# Mutations in a nanobody directed at a CARD domain-containing protein

The target is a CARD domain-containing protein from Eutheria.

Target sequence, possibly one domain of the protein: TDKVLLEKRKLFIQAVNEGTINGLLDELLERKVLSREEMQIIIHQNPTDMKKARALIDSVVPKGHRACQICISYICDADAFLAEKIGLS

Starting nanobody (VHH), numbered sequentially along the chain: EVQLVESGGGLVQPGRSLTLSCAASGFAVEWNQMGWYRQAPGKQRELVAAIRGRYINYADSVKGRFTISRDNAKNSIYLQMNSLRPEDTALYYCARRVRRYGGYLKLYWGQGTQVTVSS

A model of the two together, with the target as the first chain:
């Protein structure tokens, strides 16, 4: 749910790597959770991986249950180590 | 009935290679998240490698040396372990990683196969 993703916000920001950030952005664009404009803002207005991660998660959480579930599912499928580290396992 | 049976463990010298196998029954490895875990004496069980569809992840300590793979026809997964080191000594478990409860993972384990790397 959106509450699960919000609960894991701090750990996500601290632990995520550049590869997973880029993969998430691509997945969220493909699944139409983010617009191209939103993605460009996240990439270009946030100079560090931590700031990109913060902007990404803060963009997704308010978009509701489906958006958050897509995000959680991608993390669990694509980055098993992140999923375990932030307590999704 | 769901079962996971590991094999291929043994005693090997440092620098050598070993292939672990895990035969699954009761579900299809193709459509499930699978992983290899290991537990060294006195340590917590740790994820070594995971596979889900095209996504493959490795622990930093084994990246470049270990390769996880899947054979859908044999309903099996494998762990090719090259350039083995004494610190790789552990009981290795095959696991099915099942997403539950809003993304929470539950793990189902085999009995494990022992790998010992020693001179």
């Amino acid at each position: 749910t959106d509450k699960v993703l919000l609960e894991k916000r701090k750990l996500f920001i601290q632990a995520v790597n550049e590869g997973t950030i880029n993969g998430l952005l691509d997945e969220l664009l493909e699944r139409k959770v983010l617009s191209r404009e939103e993605m460009q803002i996240i990439i270009h207005q946030n100079p560090t991986d931590m700031k990109k991660a913060r902007a990404l998660i803060d963009s997704v959480v308010p978009k509701g249950h489906r958006a958050c579930q897509i995000c959680i599912s991608y993390i669990c499928d694509a980055d098993a180590f992140l999923a375990e580290k932030i307590g999704l396992s | 009935e769901v079962q996971l049976v590991e094999s291929g463990g043994g005693l090997v010298q440092p620098g050598r290679s070993l292939t672990l196998s895990c035969a699954a029954s009761g579900f299809a490895v193709e459509w499930n998240q699978m992983g290899w875990y290991r537990q060294a004496p006195g340590k917590q069980r740790e994820l070594v490698a995971a596979i889900r569809g095209r996504y493959i992840n490795y622990a930093d300590s084994v990246k470049g040396r270990f390769t996880i793979s899947r054979d859908n026809a044999k309903n099996s997964i494998y762990l090719q372990m090259n350039s083995l080191r004494p610190e790789d000594t552990a009981l290795y478990y095959c696991a099915r990683r099942v997403r539950r409860y809003g993304g929470y993972l539950k793990l189902y384990w085999g009995q494990g196969t022992q790998v010992t790397v020693s001179s």

All structures and binding outcomes here are computed predictions, not laboratory measurements.

Trial 1. Following G102→T in CDR3, the nanobody is predicted to bind more tightly than the starting design. Glycine only grazes target V4 and I72, and threonine has similarly faint contact with target T1 and V4, but nearby binder Y104 now rests against target L88. Since threonine itself touches so little, it may help by restraining a loop that glycine leaves flexible. The variant becomes the incumbent, the best design so far and the basis for the next mutation.

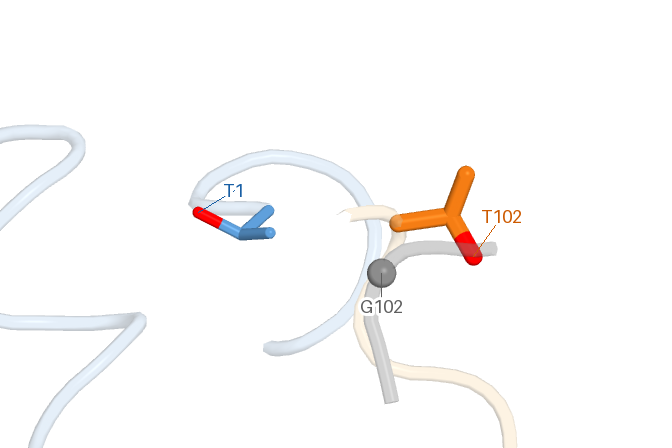
G102→T near target T1, with the old side chain in gray, the new one in orange and the target in blue. Only one of the repeated predictions is pictured each time, with dashes for its possible hydrogen bonds; the text goes by what most predictions agree on, which may be fewer bonds.

Trial 2. Per the model, R99→L in CDR3 probably enhances recognition of the target. Arginine lies against S73 and C76 on a target helix, whereas leucine meets I72 and S73. A compact nonpolar side chain plausibly suits this isoleucine better than a long, charged one. Elsewhere, binder N57 gains contact with target A80, and hydrogen bonds form from the binder's R100 backbone to target Q69 and from binder Y104 to target E7. The mutation is carried forward.

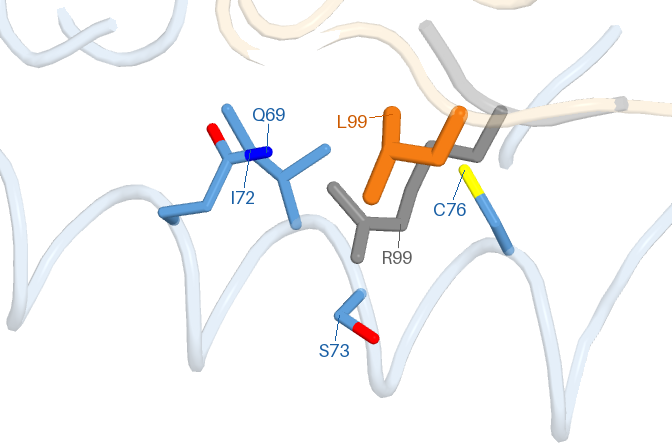
R99→L beside target Q69, I72, S73 and C76.

Trial 3. Given G103→Y in CDR3, the variant is expected to fall far short of the incumbent in binding. Glycine skims target T1, V4, Q69, I72 and L88. Tyrosine presses against target T1, H65, Q69 and I72 and hydrogen-bonds to H65, but the bonds from binder R100 to target Q69 and binder Y104 to target E7 disappear. The ring seems to make its contacts at the expense of its neighbors, and G103 stays.

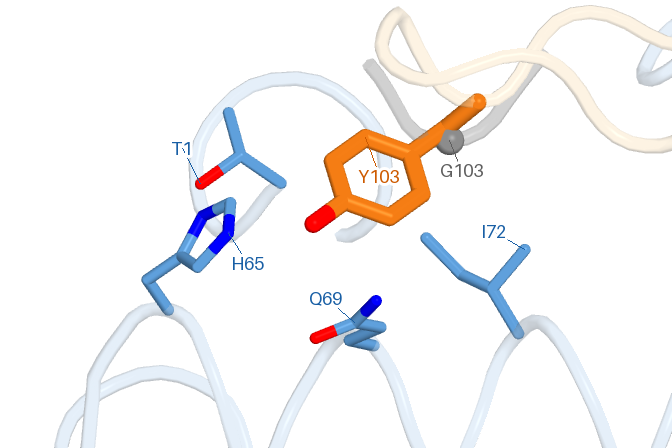
G103→Y among target T1, H65, Q69 and I72.

Trial 4. For N57→Q in CDR2, the predicted verdict is a large loss. Asparagine hydrogen-bonds to the target backbone at A78 and A80 while touching D79, A80 and F81. Glutamine keeps the other contacts but loses A80 altogether, and binder Q33 loses a hydrogen bond to target D77. The amide group is the same, so the extra methylene probably spoils its placement. The incumbent stands.

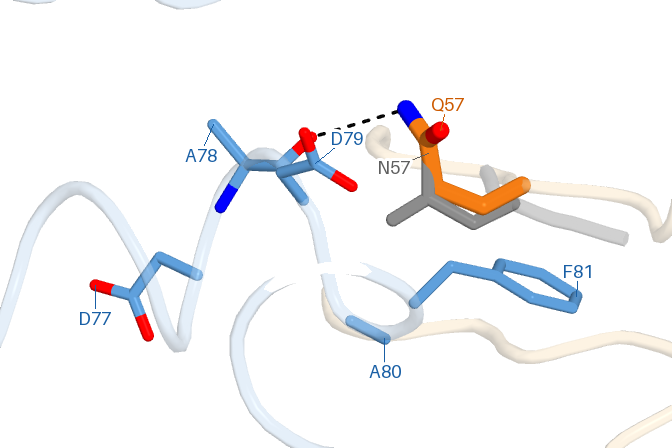
N57→Q alongside the target segment from D77 to F81.

Trial 5. Following R100→Q in CDR3, the binder is predicted to hold the target more tightly. Both residues form a backbone hydrogen bond to target Q69, so the contacts do not explain the gain. A smaller, uncharged side chain may simply be easier to accommodate in this part of the loop. Q100 joins the incumbent.

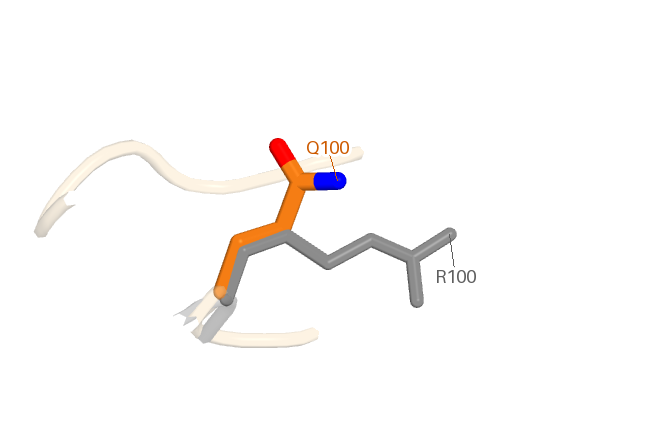
R100→Q, with no target residue close enough to draw.

Trial 6. Per the model, Y55→F in CDR2 probably leaves recognition intact. Phenylalanine preserves the contacts of tyrosine with target D77 and A78 and also reaches target Y74. The two side chains differ only by a hydroxyl, which therefore appears to contribute little here. A tie does not displace the incumbent, so Y55 remains.

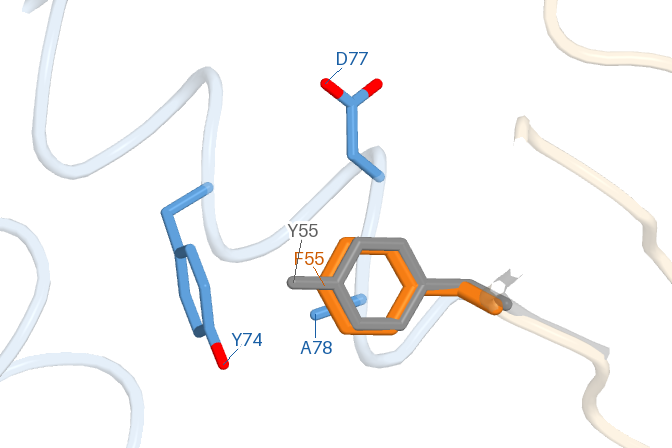
Y55→F beside target Y74, D77 and A78.

Trial 7. Given Q33→S in CDR1, the variant is expected to surpass the incumbent in binding. Glutamine hydrogen-bonds to target D77 and the backbone of target C76, both of which serine scarcely reaches. Binder R97 now bonds to that backbone and gives up its salt bridge with target E84. Also lost are the hydrogen bond from binder Y37 to target E84 and the packing of binder L105 against target L88. One reading is that the short serine makes room for R97 to take a position worth more than these losses. S33 is carried forward.

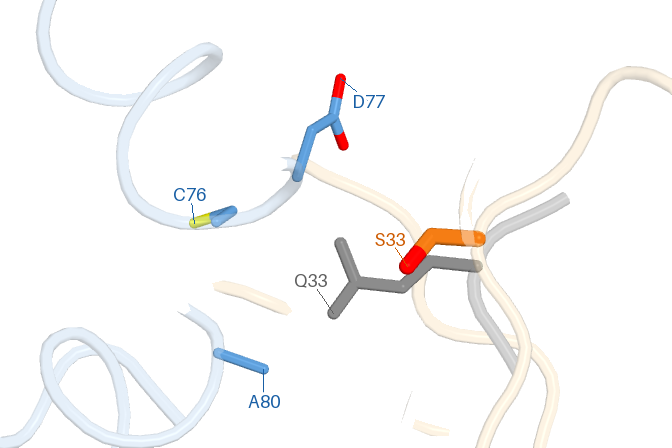
Q33→S near target C76, D77 and A80.

Trial 8. On N57→K in CDR2, the model's verdict is a heavy loss. Asparagine bonds to the target backbone at A78 and A80, but the lysine variant cannot be placed reliably on the target, so its contacts are unknown. Lysine is longer, charged and unable to accept a hydrogen bond at its protonated tip, which probably makes it a poor substitute for a short amide. N57 is retained.

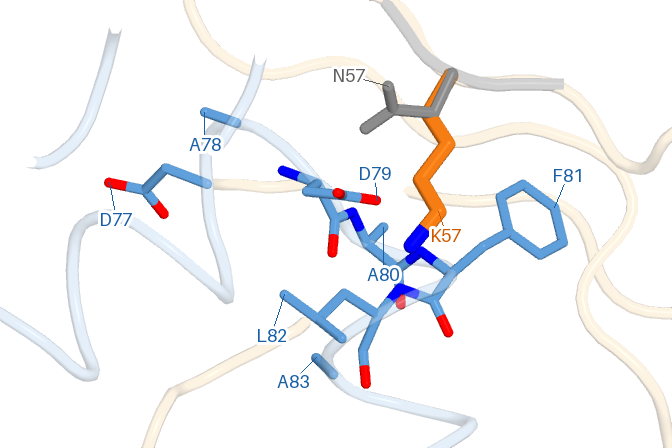
N57→K, laid onto the earlier design's pose, with target residues D77 to A83.

Trial 9. Following L105→W in CDR3, the nanobody is predicted to bind far less tightly. Leucine sits against target C76 and S89, while its backbone hydrogen-bonds to that of target L88. With tryptophan, the model finds no trustworthy arrangement of the complex. The bulky indole may not fit where the two backbones approach so closely. The incumbent keeps L105.

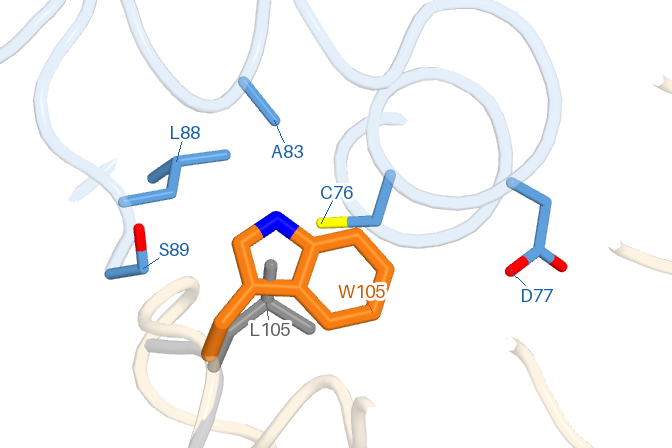
L105→W, laid onto the earlier design's pose, with target C76, D77, A83, L88 and S89.

Trial 10. Per the model, R97→F in CDR3 probably impairs recognition severely. Arginine hydrogen-bonds to the backbone of target C76, whereas phenylalanine has no side-chain donor and makes no lasting contact. Binder L47 also loses touch with target E84, and binder N57 no longer nestles against target D79 and A80. This suggests that arginine helps seat a wider region of the binder. The mutation is discarded.

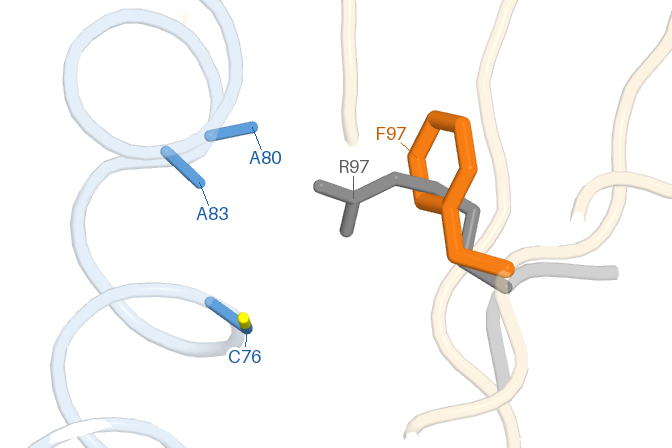
R97→F near target C76, A80 and A83.

Trial 11. Given Y55→S in CDR2, binding is expected to fall well below that of the incumbent. Tyrosine covers target D77 and A78, while the serine variant yields no dependable placement from which to read contacts. Serine keeps a hydroxyl without a ring, and the tolerated phenylalanine of trial 6 keeps a ring without a hydroxyl. Together they point to the ring as the useful part. Y55 stays.

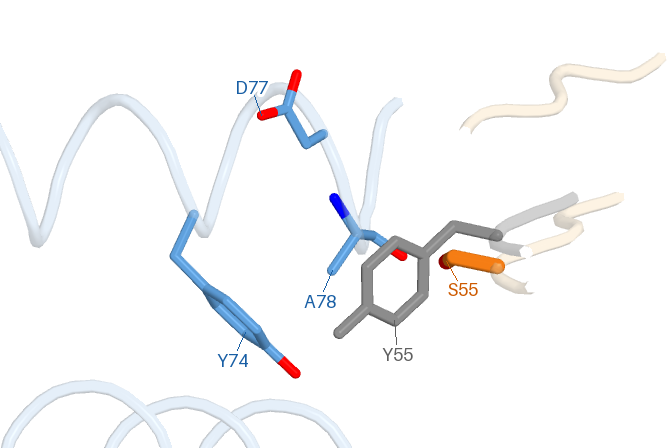
Y55→S beside target Y74, D77 and A78.

Trial 12. For T102→D in CDR3, the computed verdict is neutral. Aspartate, like threonine, just brushes target T1 and V4. Tolerance of a different shape and a new charge fits the idea that the gain in trial 1 comes from replacing glycine, with little owed to any specific contact. The incumbent retains T102.

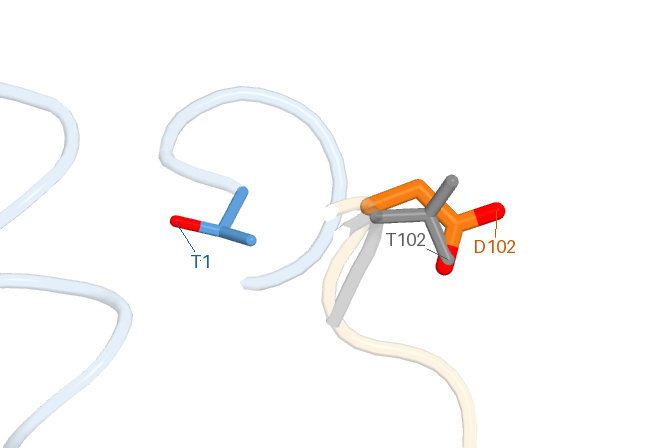
T102→D near target T1.

Trial 13. Following N57→Q in CDR2, now in a binder carrying S33 and Q100, binding is predicted to weaken. Glutamine extends the hydrogen bonding of asparagine from the target backbone at A78 and A80 to the whole stretch from D77 to A80, and adds packing against A78. Binder Y37 also regains its bond to target E84. These richer contacts do not explain the loss, which is milder than in trial 4. More hydrogen bonds in a model need not mean better predicted binding, and N57 remains.

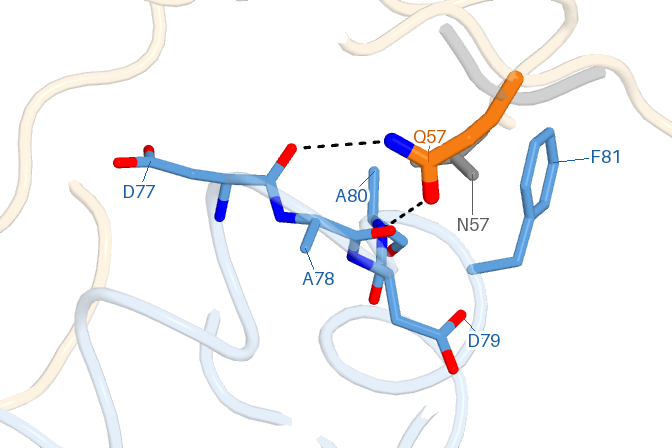
N57→Q with target D77, A78, D79, A80 and F81.

Trial 14. Per the model, R97→Y in CDR3 probably weakens recognition greatly. The bond from arginine to the target C76 backbone vanishes, and tyrosine finds no stable partner despite its hydroxyl. Binder S33 gains a hydrogen bond to target D77, but packing is lost between binder L47 and target E84 and between binder N57 and target A80. As with phenylalanine, a rigid ring seems unable to replace a flexible chain tipped with hydrogen-bond donors. R97 is kept.

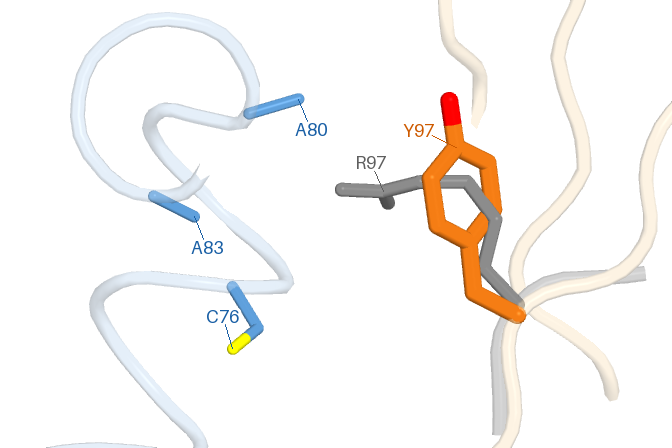
R97→Y near target C76, A80 and A83.

Trial 15. Given Q100→N in CDR3, the variant is expected to roughly equal the incumbent in binding. The backbone hydrogen bond to target Q69 survives, and binder Y101 loses contact with target H65 at no evident cost. Amide length appears to matter less here than at binder position 57, perhaps because the bond is made through the main chain. Q100 stays.

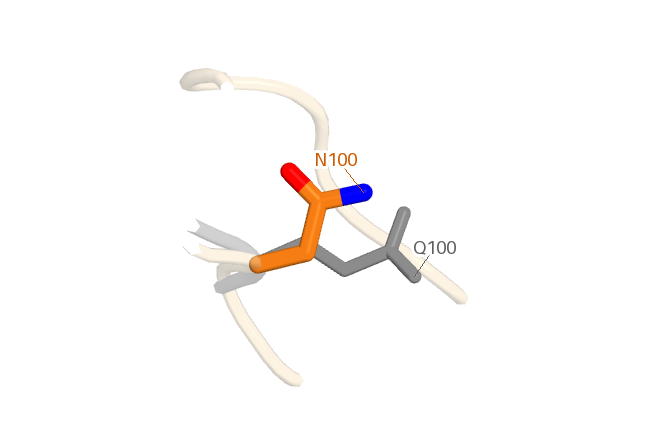
Q100→N, with no target residue near enough to show.

Trial 16. On L99→Q in CDR3, the predicted verdict is a loss. Glutamine keeps the contacts of leucine with target I72 and S73 and adds a hydrogen bond to S73, but neighboring binder Q100 loses its backbone bond to target Q69. That bond is also absent with arginine at position 99, so the nonpolar leucine may both suit the helix surface and position the next residue. The incumbent is unchanged.

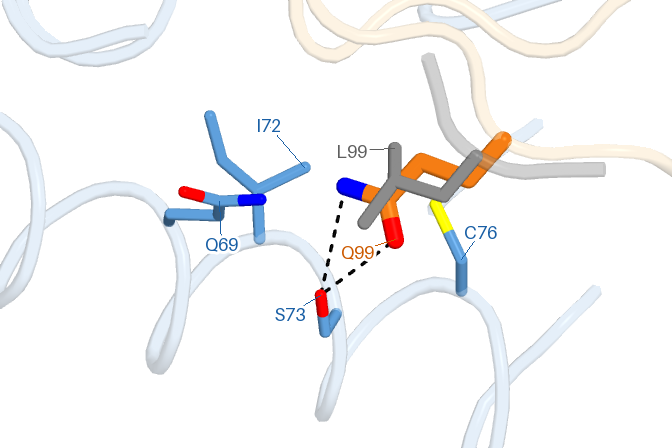
L99→Q beside target Q69, I72, S73 and C76.

Trial 17. Following Q100→Y in CDR3, the binder is predicted to hold the target much less tightly. The backbone bond to target Q69 is lost, and tyrosine makes no persistent contact in its place. Binder Y101 and Y104 part from target H65 and V4, respectively, and binder R97 trades its bond to target C76 for contact with target A80. Binder Y37 gains packing and a hydrogen bond with target E84, evidently too little to compensate. The ring probably shifts much of CDR3, and the mutation is dropped.

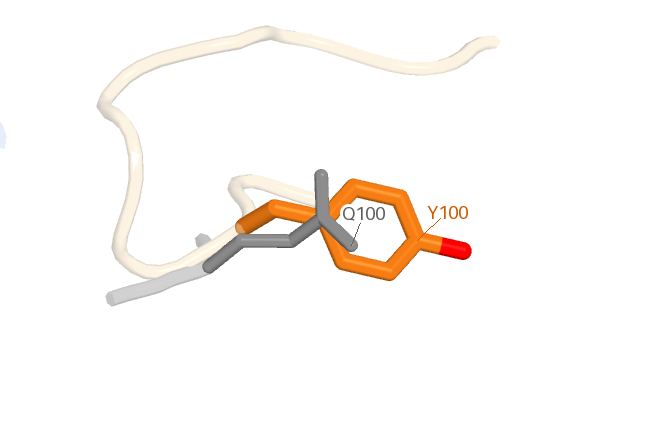
Q100→Y, with no target residue within drawing range.

Trial 18. Per the model, Y55→F in CDR2, now in the presence of binder S33, probably preserves recognition. Phenylalanine again adds target Y74 to the contacts that tyrosine makes with target D77 and A78. Agreement with trial 6 strengthens the inference that the hydroxyl is dispensable. The incumbent keeps Y55.

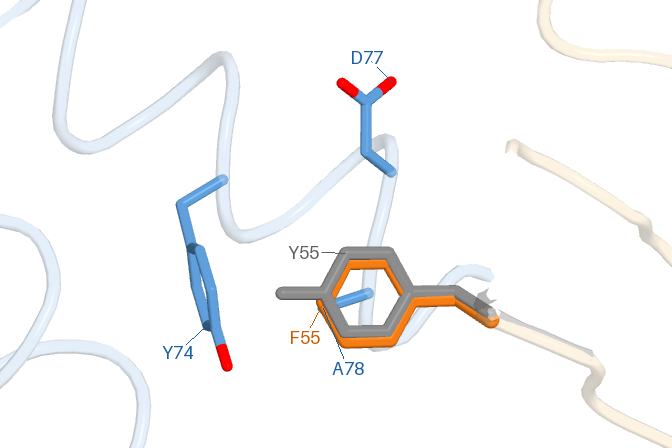
Y55→F with target Y74, D77 and A78.

Trial 19. For A28→T in CDR1, the computed verdict is neutral. Neither alanine nor threonine makes sustained contact with the target, so the added hydroxyl and branch presumably have little to act on. Belonging to a CDR does not in itself place a residue in the interface. A28 is retained.

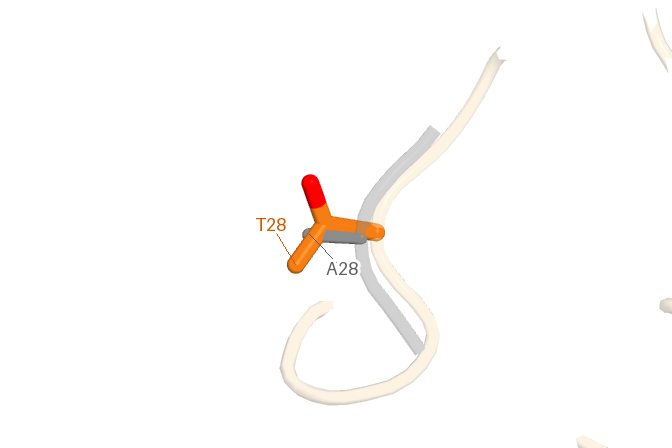
A28→T, with no target residue close enough to appear.

The best design of the series is the variant from trial 7, which carries Q33→S + R99→L + R100→Q + G102→T. It is predicted to bind far better than the starting nanobody, and its interface is modelled with confidence.

Final sequence: EVQLVESGGGLVQPGRSLTLSCAASGFAVEWNSMGWYRQAPGKQRELVAAIRGRYINYADSVKGRFTISRDNAKNSIYLQMNSLRPEDTALYYCARRVLQYTGYLKLYWGQGTQVTVSS

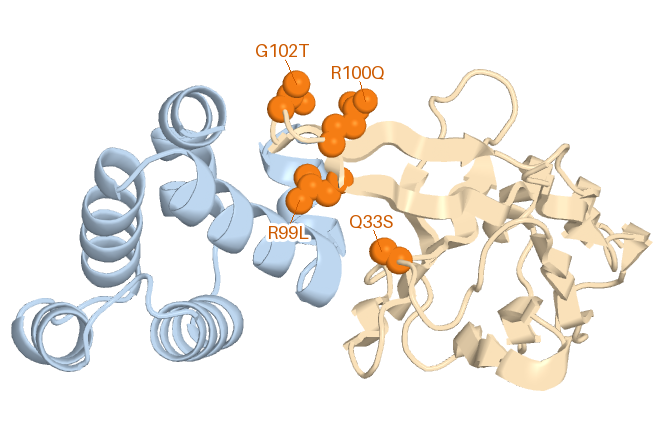
The whole final complex, with the target in pale blue, the binder in pale orange and the side chains that differ from the start as orange spheres.

Against this target, the predictions favor a binder whose CDR2 fits closely along target D77 to F81. Binder position 57 calls for asparagine, whose short amide bonds to the target backbone, and position 55 for an aromatic ring, either tyrosine or phenylalanine. Around them, binder R52 forms a salt bridge with target D77, and binder L47 and A59 meet target F81, although no trial varies these residues.

In CDR3, the predictions favor arginine at 97 to reach the target C76 backbone, leucine at 99 against target I72 and S73, and leucine at 105, where the main chain pairs with target L88. A neutral amide at binder position 100 suits the backbone bond to target Q69. The loop does best with glycine kept at 103 and with threonine or aspartate at 102, while its unvaried Y101, Y104 and L107 extend the interface to target H65, V4, E7, L88 and S89. In CDR1, serine is preferred to glutamine at 33, apparently because it leaves room for binder R97.

The predictions disfavor aromatic rings at binder positions 97, 100, 103 and 105, longer side chains at 57, polar or charged ones at 99, and removal of the ring at 55. They also caution against judging a mutation by its own new contacts, which can come at the cost of those its neighbors already make.